Q: The target is an archaeal protein containing a type I restriction enzyme R protein N-terminal domain.

Target sequence: MKVTKEKQLYEVIKERLEEILKAKFNDFYLEITADTGFSNKLKSEIPRGREIIFNFLKKARPDITGFVKENSFSYFIVVEIKSSSIELDDIYQTKKYAQLLEAKYVLLISTNEIPEEIKRLDKAIYPYLLEGCYGYERIVLVHFDINKKRIC

Starting minibinder: MSSSSSFSSFVFGLDLSSMSDEKLSEVLREIKKLAEKSGDPEAVKAIKKIVEGSKDGAEAFEKLKKNKEFQKFLYENPFDITFIIYLYAFSP

A model of the two together, with the target as the first chain:
């Protein structure tokens, strides 16, 4: 029941992300990786010498993984999706995925409002909780209100 | 610190202050396209008028954040607007 509804949520979010990505990138790819391994298309964008990361992503992967290509460089996208409130452990799991994949765009999406305690924690510690690895990637927390939608 | 208006209630982790004017202009263009697709002529009109009346994208965005028609549009489309901003803020 809950698993089926979450899977439908992944497809909806993937389609919305793809519509927005089309506006900026000619070459992009997204796949749902929550319950299946990475495709060969996605694996082929990992630089040689970094294949070891797949040993650590066999049983736990981002809900959606992908990339955009610009000027022959691949910039990875990591998306985690929750049907419950974001907890601290969700953020660190998302950071792990982002670091392993060297992700450029990192989203943690919940159907619940972003907890005020998480927002306060991010401001209270150094390095900031949502700061990405190597200074350029930031984790963006997003409230996705499934009931508040436009029919597209 | 403050959660600014309704925009921050849907998104956390973005910082617009470091965006170049070129990137802000692209964001505003894409947000206007979203308003057109959504059939929200008041949002389209507000974006067009404020952008044309502003010296740069930063000024336009500050005016839009205070505009009631844009606030309503933002409240109705927080996910799409957030992702547009994110893509352009950290574009290669």

A: All structures and binding outcomes here come from computation rather than measurement.

Q: What does the first step, E to N at position 26, do?

A: Computed binding stays about level. E26, in the binder's second helix, only grazes the target's K24, and asparagine makes no lasting contact, so the charge seems to matter little. The starting design remains the parent, the design that replacements are made in and compared with.

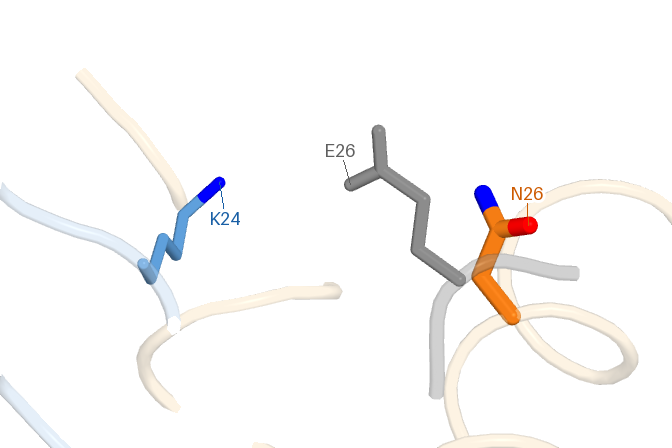
E to N at position 26 near the target's K24, with the old side chain gray, the new one orange and target residues blue. The close-ups each come from a single predicted structure, whose polar contacts are dashed; the text goes by what most predictions agree on, which may be fewer bonds.

Q: And L to G at position 87?

A: Computed binding goes down sharply. L87, in the binder's sixth helix, lies against the target's I20, L21 and Y105, and its backbone hydrogen-bonds to Y105. With glycine, no reliable complex is predicted. Removing the side chain probably uncovers this hydrophobic patch and loosens the helix.

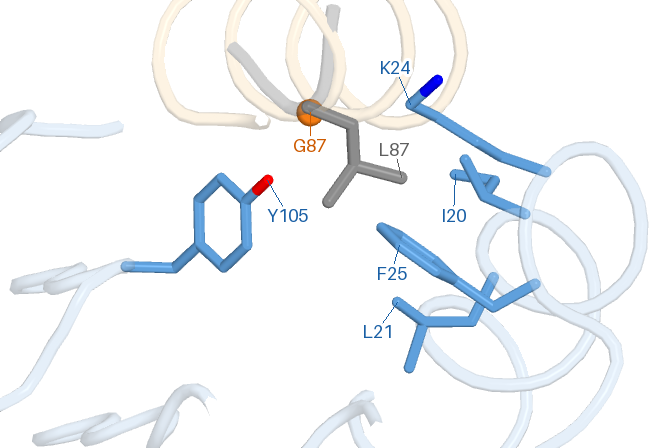
L to G at position 87, overlaid on the parent's pose, with the target's I20, L21, K24, F25 and Y105.

Q: How does F to Y at position 83 fare?

A: It is predicted to bind far more weakly. F83, a helical turn before L87, nestles among the target's L17, I20, L21 and L107. The tyrosine variant has no trustworthy pose, plausibly because these nonpolar side chains offer its hydroxyl no hydrogen-bond partner.

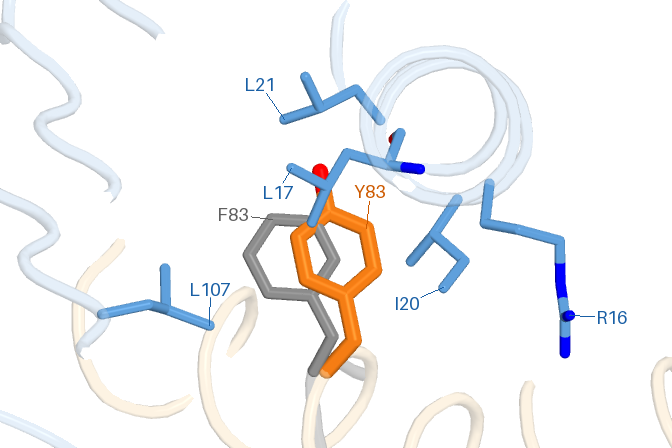
F to Y at position 83, overlaid on the parent's pose, with the target's R16, L17, I20, L21 and L107.

Q: What about Y to E at position 75?

A: The two designs are about even by the score. The binder's Y75, in its fifth helix, rests on the target's K148. Glutamate could pair with that lysine but holds no steady contact. Elsewhere, the binder's K37 gains a salt bridge to the target's E19, which may offset the loss. The parent is unchanged.

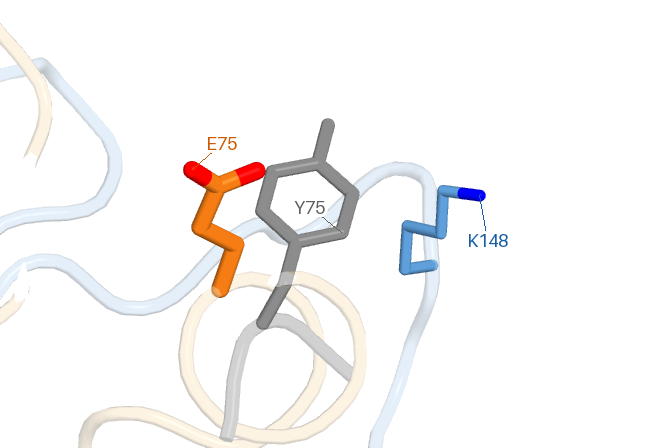
Y to E at position 75, with the target's K148.

Q: Next is Y to H at position 86.

A: This outperforms the parent in silico and takes its place. Y86, in the sixth helix, covers the target's strand residues Y105, V106, L107 and V140 and hydrogen-bonds to the backbone of V106 and R138. The smaller histidine keeps only the packing on Y105 and V140, and the binder's L87 leaves the target's I20.

Meanwhile, the binder's Y75 gains packing and a hydrogen bond with the target's D145, and its P78 settles on the target's V142. Any benefit may come from this adjustment, since the local contacts alone do not explain it.

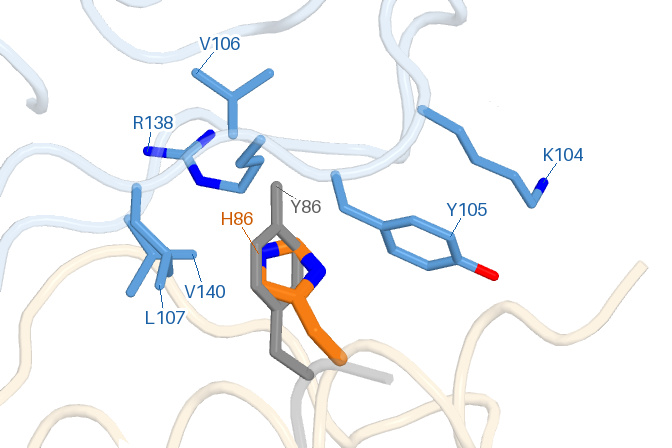
Y to H at position 86, with the target's Y105, V106, L107, R138 and V140.

Q: With H86 in place, what does Y to F at position 88 do?

A: It is far inferior by the score. The binder's Y88 leans on K24 in a target helix, and with phenylalanine the complex becomes uncertain. The hydroxyl may suit this polar edge, but it shows no hydrogen bond to the target, so the size of the drop is unexplained.

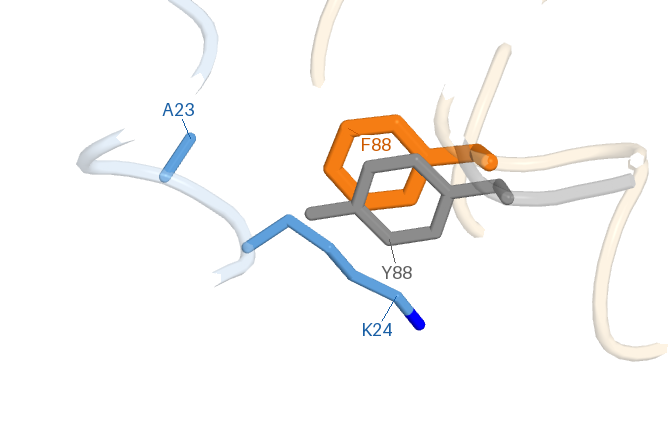
Y to F at position 88, with the target's A23 and K24.

Q: And P to I at position 78?

A: Computed binding goes down. P78, at the start of the binder's sixth helix, fits against the target's strand residues V142 and F144, whereas isoleucine merely brushes H143. The binder's T82 and F83 also lose the target's V140 and I77, respectively, although its H86 gains L107. Proline's compact, rigid ring probably helps seat the helix.

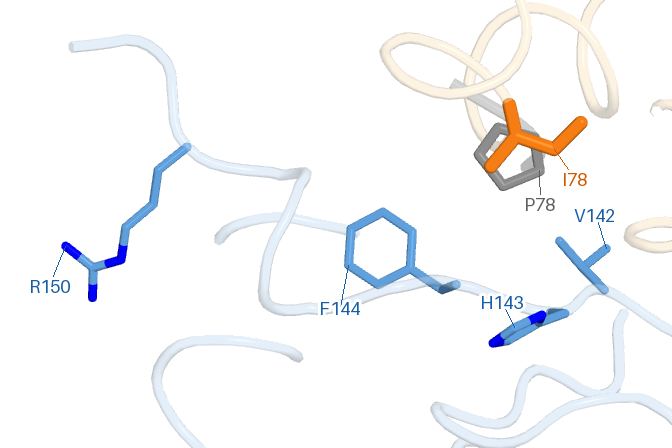
P to I at position 78, with the target's V142, H143, F144 and R150.

Q: What happens with S to M at position 91?

A: The variant underperforms badly in silico. S91, in the binder's tail, sits just within reach of the target's K24, K104 and Y105. Methionine yields no dependable pose. Its longer side chain may crowd this spot, though such light contacts say little about the cause.

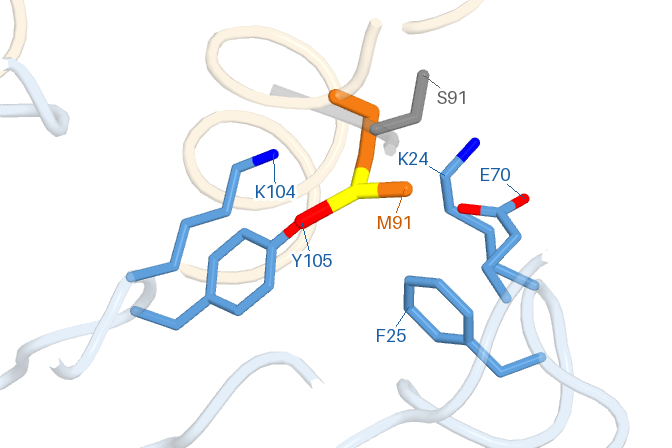
S to M at position 91, with the target's K24, F25, E70, K104 and Y105.

Q: What of its neighbour, F to D at position 90?

A: It is predicted to bind more weakly. The binder's F90 packs against the target's Y136 and E137, while its backbone hydrogen-bonds to K104 and Y105. Aspartate keeps only the bond to K104, and may be repelled by E137. A new salt bridge from the binder's E76 to the target's R150 does not appear to compensate.

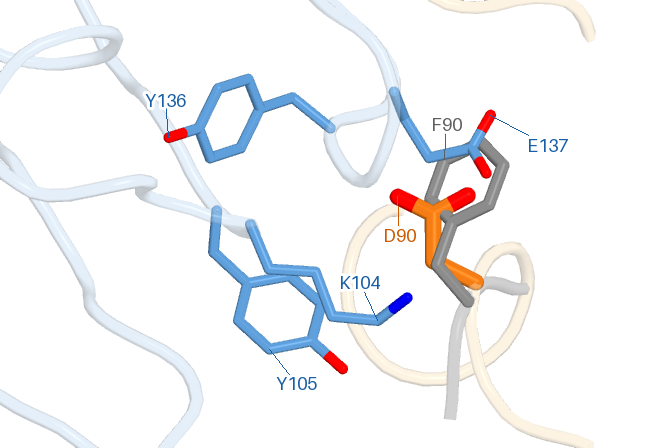
F to D at position 90, with the target's K104, Y105, Y136 and E137.

Q: How about N to Q at position 77?

A: Computed binding falls steeply. N77, in the loop before the binder's sixth helix, has only a glancing contact with the target's R16, and the glutamine variant cannot be placed with confidence. Asparagine often caps the start of a helix, which glutamine does poorly, so the cause may lie within the binder.

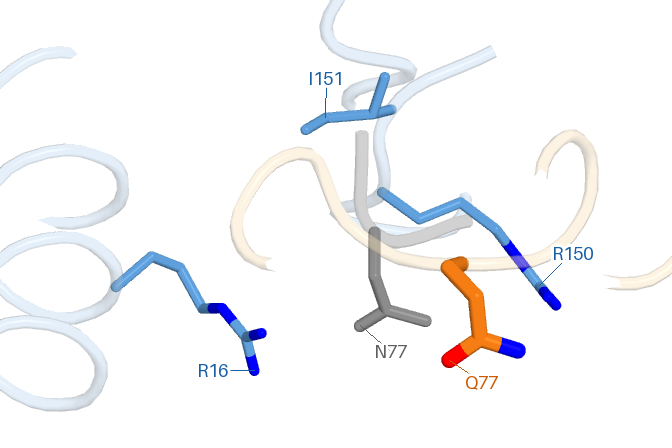
N to Q at position 77, with the target's R16, R150 and I151.

Q: And G to S at position 13?

A: By the score, it is much inferior. G13, in the loop after the binder's first helix, makes a backbone hydrogen bond to the target's R138, which serine loses. The binder's F10 and F12 also lose their backbone pairing with the target's H143 and L141, and F12 leaves D122. The binder's F79 gains the target's V142, apparently to little effect. Glycine likely allows a backbone shape that keeps this segment along the target's strand.

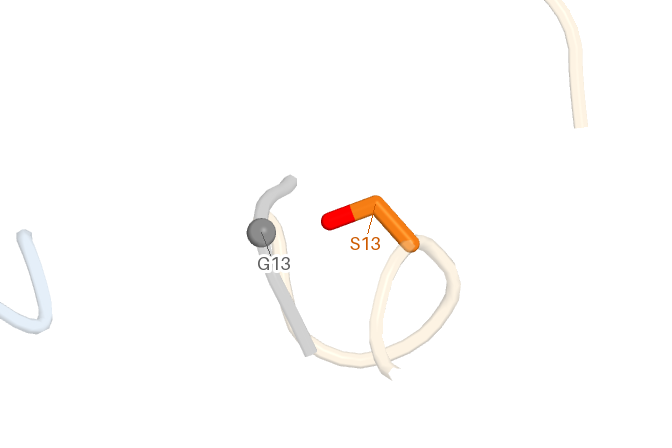
G to S at position 13, with the parent overlaid on the new pose and no target residue near enough to draw.

Q: What does D to L at position 80 do?

A: It is predicted to bind much more weakly. D80, in the binder's sixth helix, forms a salt bridge with the target's R16 and touches I20. Leucine might suit I20 but cannot pair with arginine, and no convincing pose emerges. The charge is probably what counts.

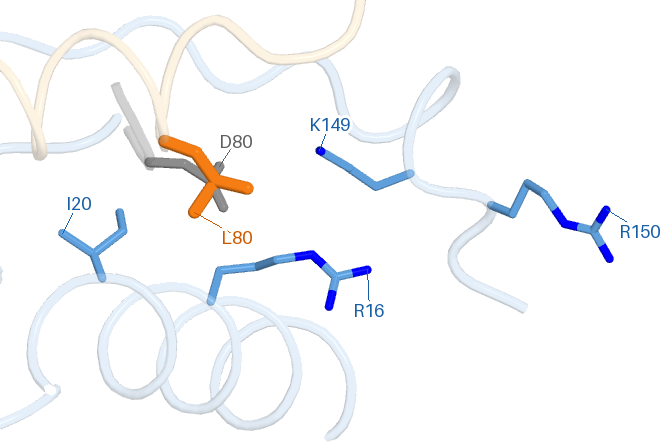
D to L at position 80, with the target's R16, I20, K149 and R150.

Q: Now F to M at position 10?

A: Computed binding goes up substantially, and this becomes the parent, carrying M10 and H86. F10, in the binder's first helix, packs against the target's H143 and pairs with it backbone to backbone. Methionine keeps the backbone bond without the packing, and the binder's D80 loses touch with the target's I20. These contacts do not explain the gain, though a flexible, nonpolar side chain may let the backbone sit more comfortably.

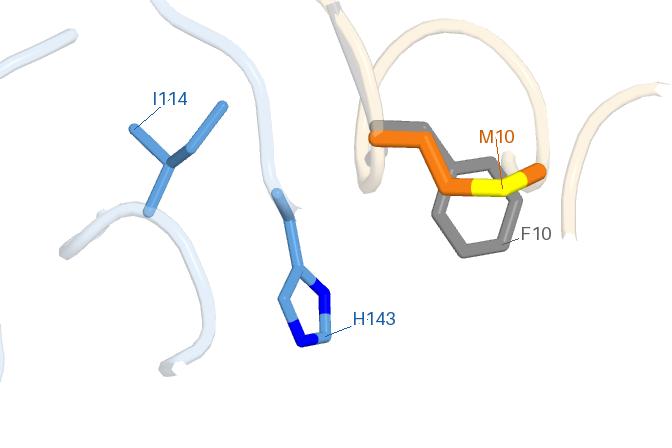
F to M at position 10, with the target's I114 and H143.

Q: How does P to I at position 78 fare in this parent?

A: It underperforms by a wide margin in silico. Again, packing on the target's V142 and F144 gives way to a faint touch on H143, and the binder's T82 and F83 lose V140 and I77. The binder's E76 also loses a backbone hydrogen bond to the target's R16. Its D80 and H86 gain some packing, which suggests a helix that has shifted to a poorer fit.

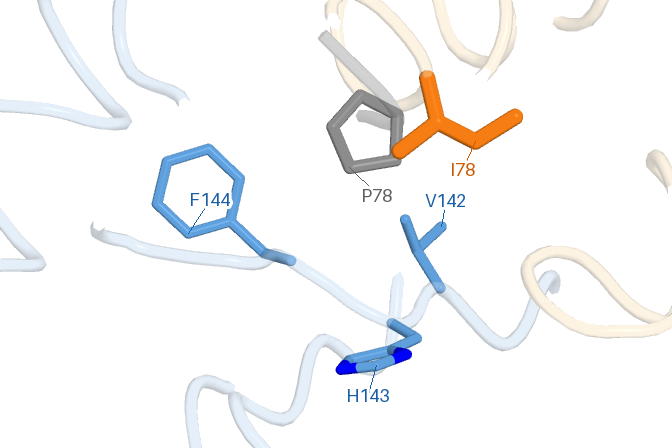
P to I at position 78, with the target's V142, H143 and F144.

Q: What about M to Y at position 10?

A: Computed binding goes down heavily. M10 holds the backbone bond to the target's H143, while the tyrosine variant has no reliable pose. Phenylalanine is tolerated here, so the ring alone is an unlikely cause. The added hydroxyl may be too bulky or too polar for this spot.

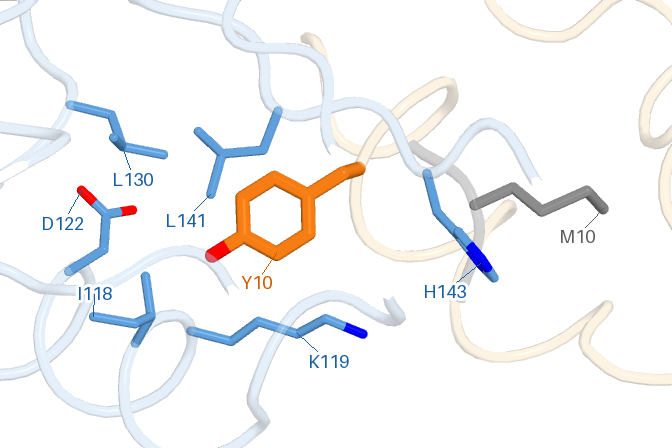
M to Y at position 10, overlaid on the parent's pose, with the target's I118, K119, D122, L130, L141 and H143.

Q: And H to Y at position 86, restoring the original residue?

A: It is predicted to bind more tightly and becomes the parent, retaining M10. Where histidine touches the target's Y105 and V140, tyrosine also reaches V106, L107 and E137 and hydrogen-bonds to the backbone of V106, R138 and V140. The binder's T82 takes over from F83 in packing on the target's L107.

The longer ring and its hydroxyl seem well matched to nonpolar side chains beside available backbone groups. Yet histidine is preferred alongside F10, so the preference may depend on position 10, or partly reflect variation between predictions.

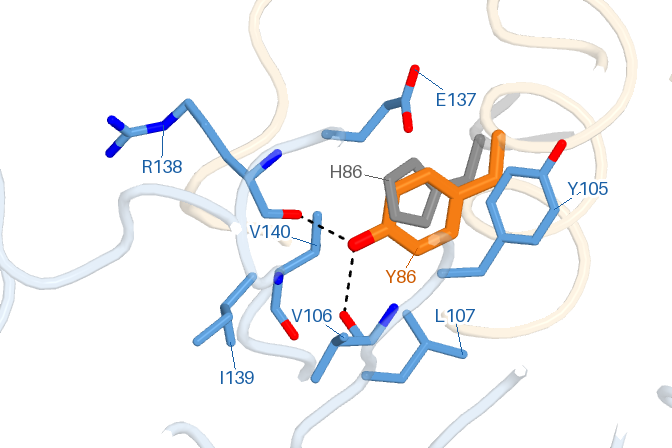
H to Y at position 86, with the target's Y105, V106, L107, E137, R138 and V140.

Q: With M10 and Y86 together, what does P to I at position 78 do?

A: It is far inferior by the score. Isoleucine again gives up the target's V142 and F144 and hardly reaches H143. The binder's E76 and N77 lose hydrogen bonds to the target's R16, and its Y75 leaves D145, despite new packing by its D80, F83 and P92. The same loss in each parent points to a real preference of the predictions for proline.

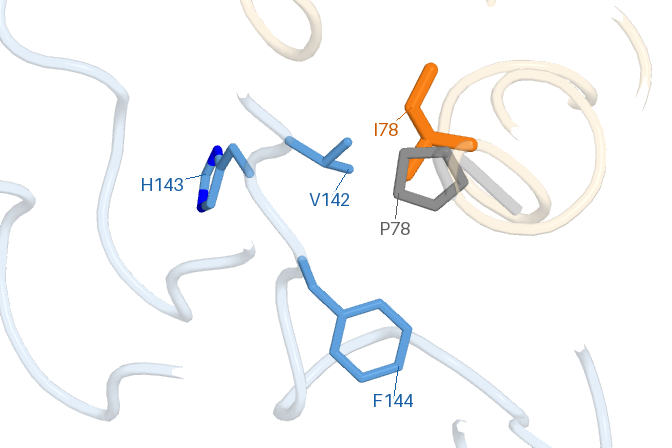
P to I at position 78, with the target's V142, H143 and F144.

Q: And I to M at position 31?

A: The variant is predicted to bind far more weakly. Neither residue, in the binder's second helix, makes a stable contact with the target. Even so, the binder's Y75 and E76 lose their hydrogen bonds to the target's D145 and R16, while its D80, F83 and L87 gain packing. The effect is presumably indirect, perhaps through the binder's own fold.

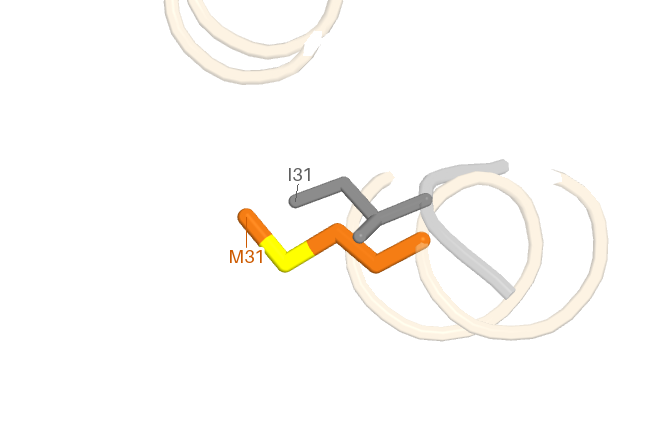
I to M at position 31, with no target residue near enough to draw.

Q: Which design is best overall?

A: The one with M10 and Y86, whose only difference from the start is F to M at position 10. It is predicted to bind far more tightly, with a confidently modelled interface.

Final sequence: MSSSSSFSSMVFGLDLSSMSDEKLSEVLREIKKLAEKSGDPEAVKAIKKIVEGSKDGAEAFEKLKKNKEFQKFLYENPFDITFIIYLYAFSP

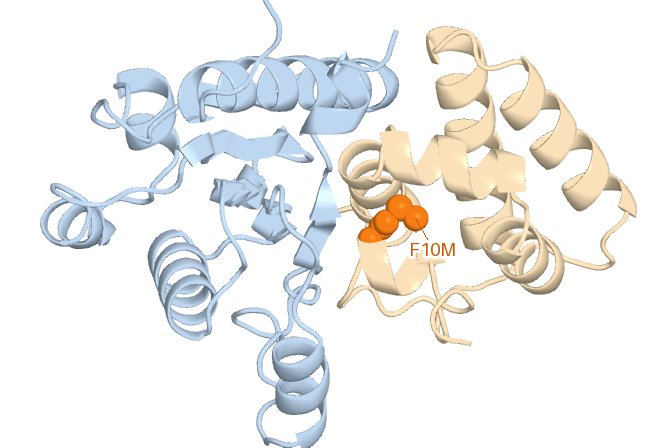
The final complex, with the target pale blue, the binder pale orange and the changed side chain as orange spheres.

Q: What does this target want from a binder?

A: The predictions favor a helix with a hydrophobic face. The binder's F79, F83 and L87 cover the target's I13, L17, I20 and L21, while proline at 78 fits V142 and F144. With M10 present, tyrosine at 86 supplies both packing and hydrogen bonds. At the edges, they favor aspartate at 80 for the target's R16, asparagine at 77, tyrosine at 88, an aromatic ring at 90 and small serine at 91.

They also favor a segment paired with the target's strand at L141 and H143, with methionine at 10, F12 against the target's K119, D122, K123 and L130, and glycine at 13.

They disfavor added hydroxyls at 10 and 83, stripping the side chain at 87, removing the charge at 80, and swapping out P78, G13 or even I31, which has no steady target contact. Positions 26 and 75 tolerate the replacements tried.